Antibody substitutions against a cryptochrome/photolyase FAD-binding domain protein

The target is a cryptochrome/DNA photolyase FAD-binding domain-containing protein from Gemmatimonadota.

Target sequence: MSRRGDPPLPPIPPPRDPSALLLDWREFRSRREGMVHAMSGGLWLHRHVWFGRRLAHLVSCDRARLLAWGDRVGLPAERLQYHPLKDPRDGLRREAWHWDLGGPYLPPPR

Starting antibody Fv, numbered sequentially along each chain: VH: QVQLVQSGAEVKKPGSSVKVSCKASGYNFKSYFNEWVRQAPGQGLEWMGIIDLGNGSADYNQRFKGRVTITADESTSTAYMELSSLRSEDTAVYYCARIDPLLPRDNGLWGQGTLVTVSS VL: DIVMTQTPLSLSVTPGQPASISCRSSQSIDDDIGYSRLHWYLQKPGQSPQLLIYEASNRLSGVPDRFSGSGSGTDFTLKISRVEAEDVGVYYCMQVGSNTETFGQGTKLEIK

Structure prediction before any mutation:
């Protein structure tokens, strides 16, 4: 008897509004500054490269704000990830969400 | 139907080049990455490189020292891997795979493999 | 380069018995937000590799629950609680880290 895993994720649609990829987030020089911004309800864009993959996380404690951003650019809500994170201001773990971004959904450099 | 179909087997001489195609169907080609992995006979898997299909940017395993080029043709939804200056050690099955950048990981879609044999 | 080391390289298992495969990395492969980008593949004879477990412990949809993965940092394990004939093939761990993707050497599973 097998147990089914998570439901299949929806296919990646083309971006609905590519210009919206540039909106509402901030980047920071340090992970700490970015995490403080995210835990204050801001949208923190954290770019990284994983073995030839140009990727980013868009992180916030504000789930509704992340969903609104995702809806504007065309991301299915099912792809939003829940991952509690340590708030650097007091060391407590708090609820947080993020988008994994890449390909056509990777915000261009400003 | 969602699939990756690769070009057929090739026999090549040392010093020549090979270009393997990987045709995607059933999904939005530009939304994903395309990855290449090879397997020499009786050996394990070796990563070769990856391309972002939306912008054409590619990155490679440095062990190939610039011999690998990965490209894509959006109009035909086809990715290509070219390996130059072939050696007998390049005899392998070459696979392409789709990478979902919003996970990011392999999501279980691989081509059928292309045997490239390098012999004099 | 990160080196991925699998043990054992070969297993011969009586049907219905458990199997366990270890994968160790030369350095931690956990990312900044706590994910281990460590995946397990099965390559059945004559086939392309197929993903079984992603991010150390998550079964891909359709993978039987007799497969389980665990571990973090440098030490990872794939377990099969009851081996079946269809499980024959070569198992690979694979990491996706900052500089390259790296596969382990593979573990061949055979039925005794």
């Amino acid at each position: 008897m097998s147990r089914r895993g998570d439901p299949p994720l929806p296919p990646i649609p083309p971006p609905r509004d590519p210009s919206a990829l540039l909106l509402d987030w901030r980047e920071f020089r340090s992970r700490r500054e970015g995490m403080v911004h995210a835990m204050s309800g801001g949208l923190w864009l954290h770019r990284h490269v994983w073995f030839g993959r140009r990727l980013a996380h868009l992180v916030s404690c504000d789930r509704a704000r992340l969903l609104a951003w995702g809806d504007r650019v065309g991301l299915p809500a099912e792809r939003l990830q829940y991952h509690p994170l340590k708030d650097p201001r007091d060391g407590l773990r708090r609820e947080a969400w993020h988008w994994d971004l890449g390909g056509p959904y990777l915000p261009p450099p400003r | 139907q969602v699939q990756l179909v690769q070009s057929g087997a090739e026999v090549k001489k040392p010093g020549s080049s090979v270009k393997v195609s990987c045709k995607a169907s059933g999904y939005n080609f530009k939304s994903y990455f395309n990855e290449w992995v090879r397997q020499a006979p009786g050996q394990g898997l070796e990563w070769m490189g990856i391309i972002d299909l939306g912008n054409g940017s590619a990155d490679y395993n440095q062990r190939f020292k610039g011999r690998v080029t990965i490209t894509a043709d959006e109009s035909t939804s086809t990715a290509y891997m070219e390996l130059s200056s072939l050696r007998s050690e390049d005899t392998a099955v070459y696979y392409c795979a789709r990478i979902d950048p919003l996970l990011p990981r392999d999501n279980g879609l691989w081509g059928q493999g292309t045997l490239v044999t390098v012999s004099s | 380069d990160i080196v991925m080391t699998q043990t054992p390289l070969s297993l011969s298992v009586t049907p219905g018995q458990p199997a366990s495969i270890s994968c160790r990395s030369s350095q931690s492969i956990d990312d900044d937000i706590g994910y281990s980008r460590l995946h397990w593949y099965l390559q059945k004879p004559g086939q392309s590799p197929q993903l079984l477990i992603y991010e150390a412990s998550n079964r891909l949809s359709g993978v039987p629950d007799r497969f389980s993965g665990s571990g973090s940092g440098t030490d990872f394990t794939l377990k099969i609680s009851r081996v079946e004939a269809e499980d024959v093939g070569v198992y690979y761990c694979m990491q996706v880290g900052s500089n390259t993707e790296t596969f382990g050497q593979g573990t061949k599973l055979e039925i005794k």

Every structure and binding outcome here comes from computational prediction, not measurement.

1. Does VL R59K compromise binding relative to the starting design? No, it is predicted to match it. VL Arg59 only grazes target Gly5, and lysine finds no lasting partner, so there seems little to lose. The starting design remains the current lead.

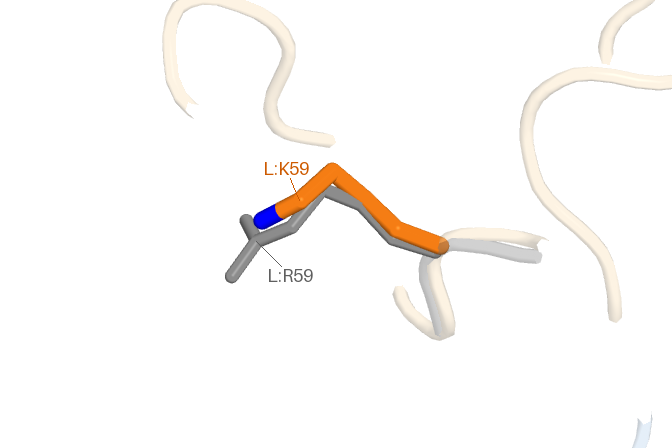
VL R59K, with the old binder laid onto the new pose, the old side chain gray and the new one orange; target residues, blue elsewhere, are too distant to draw. Dashes in these pictures mark polar contacts in a single prediction; only those that persist from model to model count as bonds in the text.

2. Is binding gained or reduced with VH D52S + L102F? Reduced, by prediction. In CDR-H3, VH Leu102 nestles against target Ile12, Arg79, Leu101 and Tyr105. Phenylalanine keeps only Ile12 of these and meets target Gly102 and Gly103 as the antibody shifts. The ring may fit poorly, but the substitution at VH 52, where contact is slight before and after, could also contribute. Neither is kept.

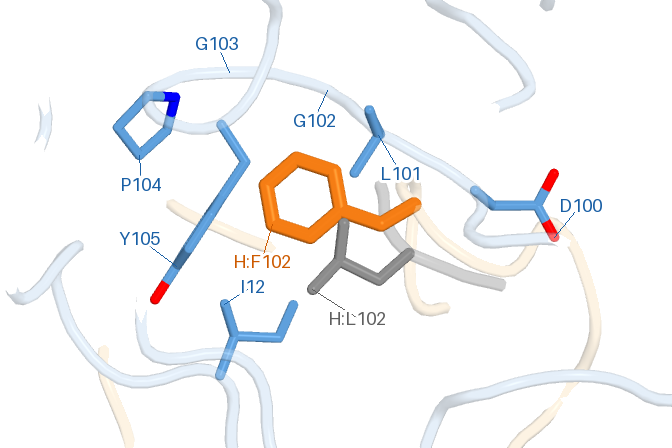
VH L102F with target Ile12, Leu101, Gly102, Gly103 and Tyr105.

3. How would you characterise the impact of VH S57E + VL T100S on the bound state? Its predicted stability is about the same. Neither residue at VH 57 holds a contact, while losing a methyl group at VL 100 loosens packing against target Phe51, apparently at little cost. The current lead stays.

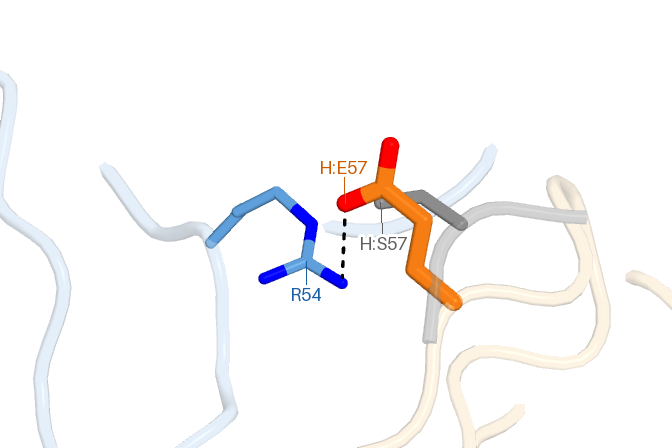
VH S57E with target Arg54.

4. Does the VH P101T candidate bind less well than the current lead? Yes, it is predicted to. VH Pro101 rests against target Ile12, Gly102 and Gly103, whereas threonine only skims that area. Proline probably supplies both a snug nonpolar surface and a restraint on CDR-H3, and it is retained.

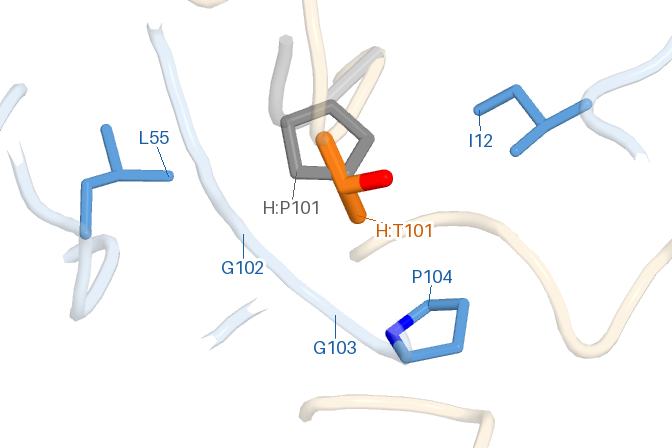
VH P101T with target Ile12, Leu55, Gly102 and Gly103.

5. Does VH N28F + L103S make the antibody stickier? Yes, stickier in the model. VH Phe28 settles against target Pro11, where asparagine made only glancing contacts nearby. VH Ser103 gives up leucine's packing with target Leu9. The antibody repositions, bringing VH Phe33 onto target Phe51 and VH Asp52 into a salt bridge with target Arg53, while VH Ser31 and Tyr32 release target Ile12. Either substitution could drive the change, and both enter the current lead.

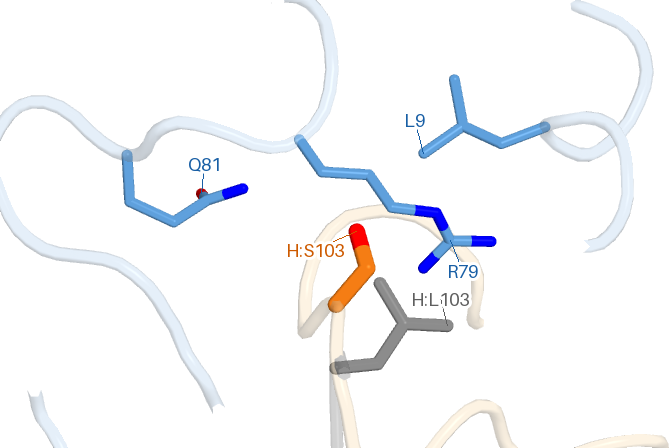
VH L103S with target Leu9, Arg79 and Gln81.

6. Does VH Y32E + G54A compromise binding relative to the current lead? No, predicted binding is comparable. Both positions merely brush the target, before and after. Elsewhere, VH Asp100 loses its salt bridge to target Arg79 while VH Leu102 gains contact with target Gly102, so losses and gains may cancel. The pair is set aside.

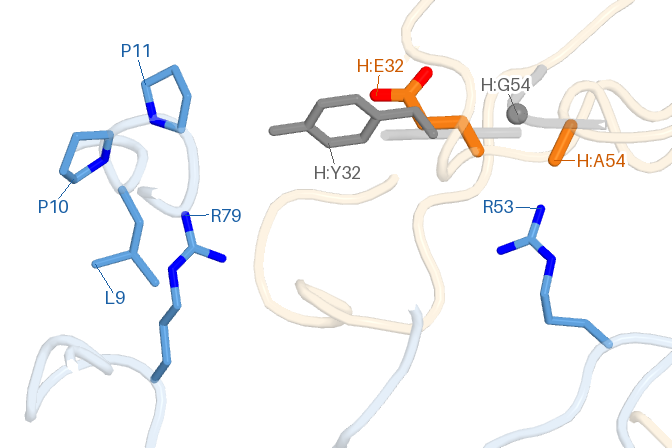
VH Y32E + G54A with target Leu9, Pro11, Arg53 and Arg79.

7. Is binding gained or reduced with VL R37K + N99S? Neither; the prediction is essentially unchanged. Lysine at VL 37 loses arginine's faint contact with target Trp50, and serine at VL 99 grazes target Phe51 as asparagine did. These conservative exchanges appear tolerated, but are not carried forward.

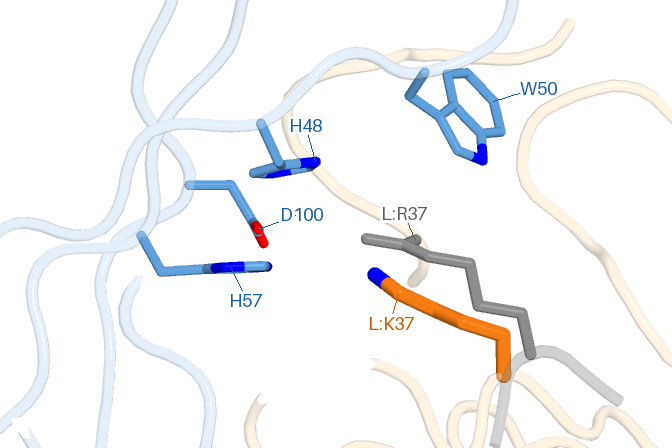
VL R37K with target His48, Trp50, His57 and Asp100.

8. What impact does VL D32E have on the bound state? The modelled bound state is destabilised. Glutamate preserves the backbone hydrogen bond to target Arg31 and the hydrogen bond to target His46, and adds packing against that histidine. However, hydrogen bonds vanish between VH Asp106 and target Leu9, and between VL Ser61 and target Asp6. The local contacts do not explain the decline, though these remote losses might. Aspartate stays.

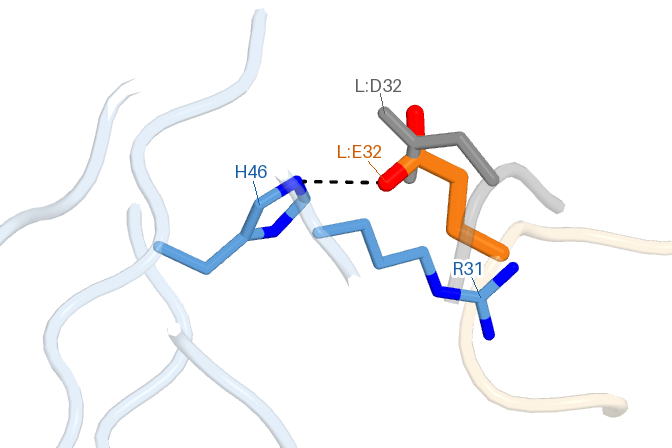
VL D32E with target Arg31 and His46.

9. Does the VH R105T + VL S98L candidate bind less well than the current lead? Yes, less well in the prediction. VL Leu98 keeps the main-chain hydrogen bond with target Phe51 and adds contact with target Val49, but VH Thr105 loses arginine's hold on target Leu9. The antibody moves, separating VH Phe33 from target Phe51 and VH Asp52 from target Arg53. Neither substitution can be blamed alone, and both are dropped.

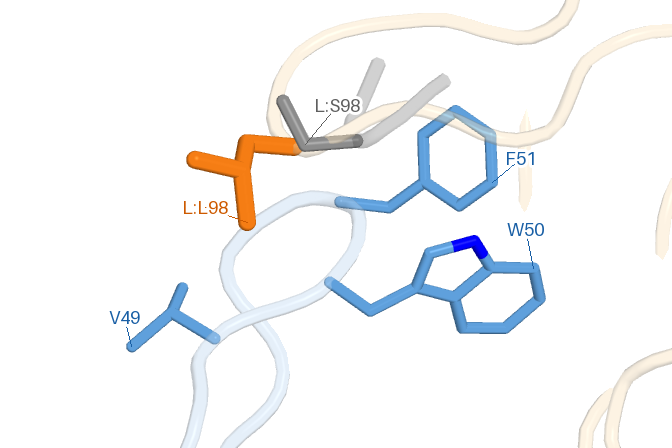
VL S98L with target Val49, Trp50 and Phe51.

10. Does VH S103Q make the antibody stickier? No, it is expected to be less sticky. Glutamine leans on target Leu9, as the original leucine did, and several starting contacts return. VH Phe33 again leaves target Phe51, and the salt bridge from VH Asp52 to target Arg53 breaks. This single substitution suggests that a larger side chain at VH 103 encourages a less favorable pose. Serine stays.

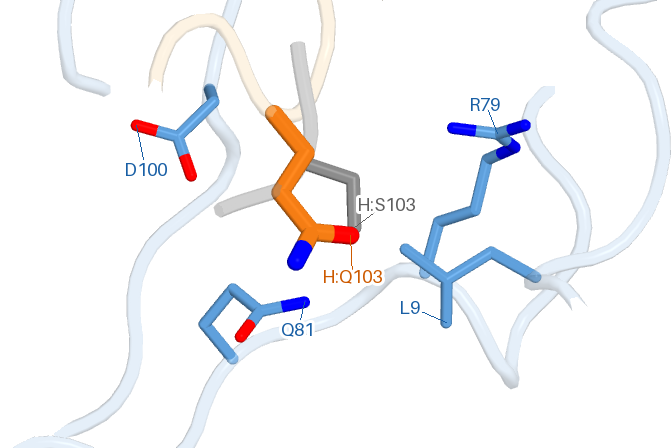
VH S103Q with target Leu9, Arg79, Gln81 and Asp100.

11. Does VH F28N + P104L compromise binding relative to the current lead? No, it is a predicted improvement. Restoring VH Asn28 gives up contact with target Pro11. Where VH Pro104 lay against target Gln81, leucine reaches target Trp50 and Asp100, both in strands, and VL Asp32 gains a salt bridge to target Arg31. Nonpolar packing against the tryptophan is a plausible cause, although leucine is not tested alone. This candidate becomes the current lead.

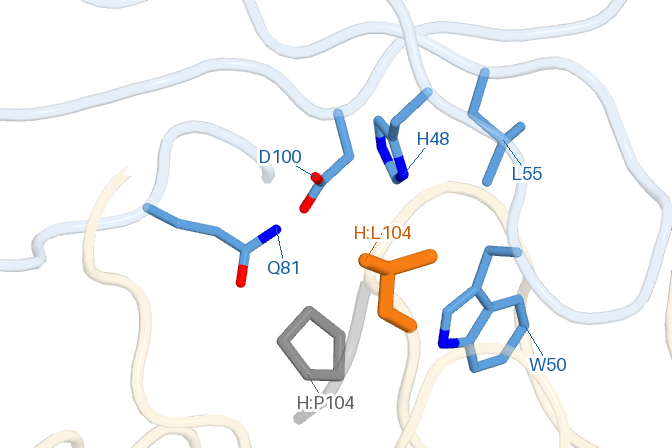
VH P104L with target His48, Trp50, Leu55, Gln81 and Asp100.

12. Is binding gained or reduced with VL D31N? Gained, according to the prediction. Aspartate and asparagine both just skim target His57, so direct contact offers no explanation. Next door, VL Asp32 gains packing with target His46, and VL Ile33 trades target Arg31 for Val59. Removing a charge from this acidic stretch of CDR-L1 may help the loop settle. VL Asn31 joins the current lead.

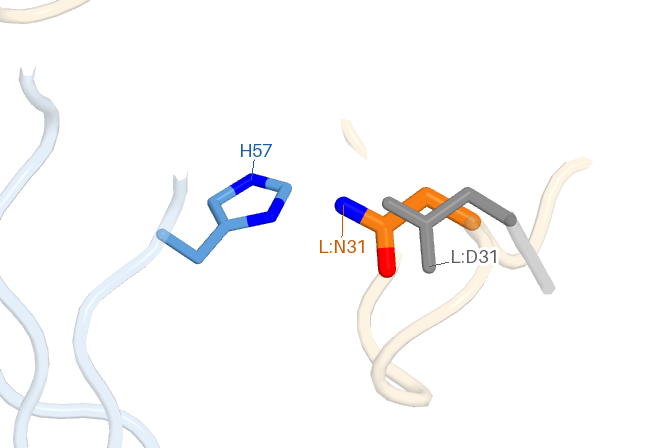
VL D31N with target His57.

13. How does VL Y35L affect the bound state? Its computed stability is about unaltered. Leucine retains tyrosine's packing with target His83, Leu85 and His98, loses the hydrogen bond to that last histidine, and adds contact with target His57. Covering this patch may matter more than supplying a hydroxyl. The current lead keeps tyrosine.

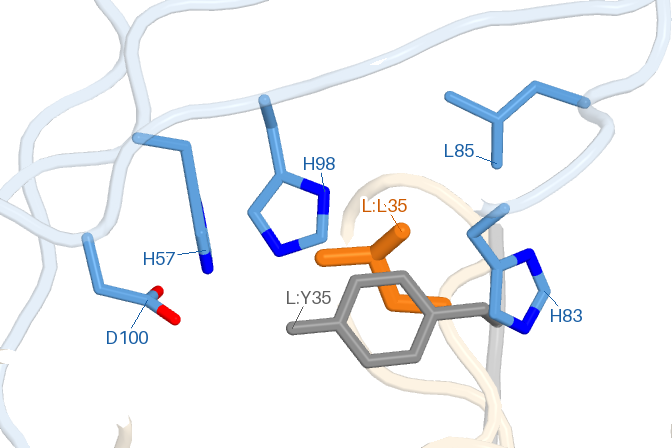
VL Y35L with target His57, His83, Leu85 and His98.

14. Does the VH D52W + S57H candidate bind less well than the current lead? No, it is predicted to bind about as well. VH Trp52 replaces the salt bridge to target Arg53 with packing against it, and VH His57 reaches target Gly52, where serine had no stable partner. These contacts may offset the missing charge pair and the loss of VL contacts with target Asp6. Neither substitution is adopted.

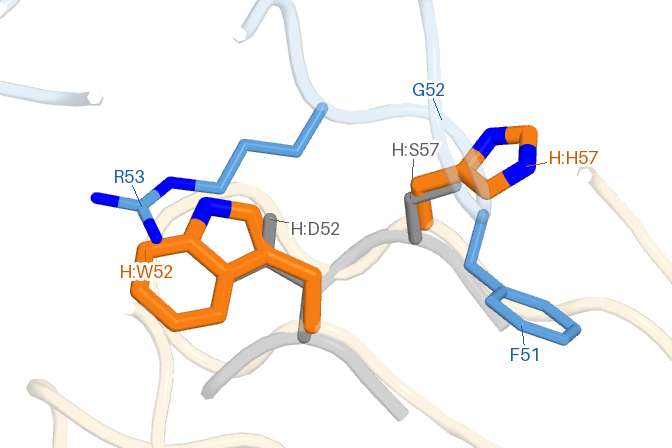
VH D52W + S57H with target Phe51, Gly52 and Arg53.

15. Does VH I99F make the antibody stickier? No, about equally sticky in the model. Both side chains lie against target Trp50, suggesting that either hydrophobic shape serves. Other contacts rearrange without evident net benefit, and isoleucine stays.

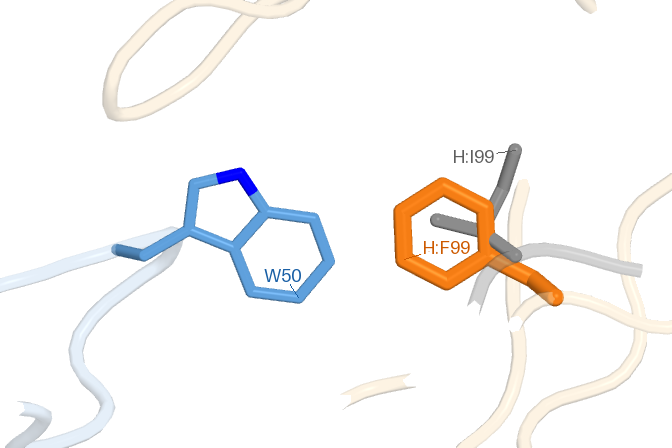
VH I99F with target Trp50.

The best design overall is candidate 12, which carries VH L103S + P104L and VL D31N and is predicted to bind far better than the start.

Its sequence: VH: QVQLVQSGAEVKKPGSSVKVSCKASGYNFKSYFNEWVRQAPGQGLEWMGIIDLGNGSADYNQRFKGRVTITADESTSTAYMELSSLRSEDTAVYYCARIDPLSLRDNGLWGQGTLVTVSS VL: DIVMTQTPLSLSVTPGQPASISCRSSQSIDNDIGYSRLHWYLQKPGQSPQLLIYEASNRLSGVPDRFSGSGSGTDFTLKISRVEAEDVGVYYCMQVGSNTETFGQGTKLEIK

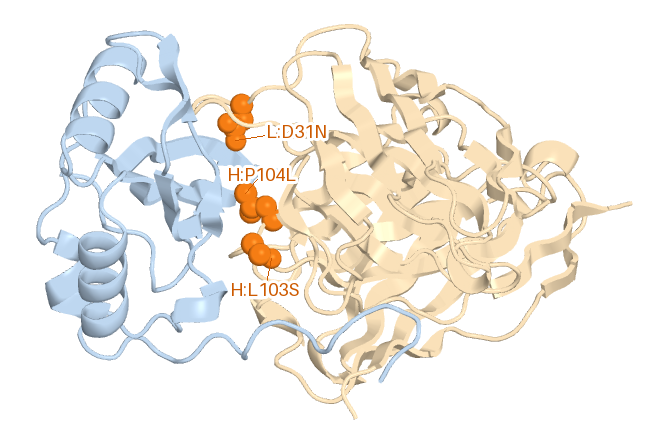
The whole final complex, with the target pale blue, the antibody pale orange and the side chains that differ from the start as orange spheres.

What does this target want from a binder? The predictions favor hydrophobic cover for target Trp50 and Phe51. In the best design, VH Phe33, Ile99 and Leu104 and VL Val96 surround the tryptophan, while VH Trp47 and Ile50 meet the phenylalanine, and VL Gly97 and Ser98 add backbone hydrogen bonds. Within CDR-H3, the favored pattern is proline at VH 101, leucine at 102, a small serine at 103 and leucine at 104.

On the target's histidine-rich strands, the predictions favor a CDR-L1 with neutral VL Asn31, short acidic Asp32, nonpolar Ile33, and tyrosine or leucine at 35. Salt bridges link VH Asp52 to target Arg53, VH Asp100 to target Arg79, VL Asp32 to target Arg31 and VL Arg37 to target Asp100, although each of the first two disappears in a candidate with comparable predicted binding.

The predictions argue against threonine at VH 101, glutamine at VH 103 and glutamate at VL 32. They also disfavor VH D52S + L102F and VH R105T + VL S98L, which are tested only as pairs. An added local contact can accompany weaker predicted binding, so each side chain is best judged by what happens across the whole interface.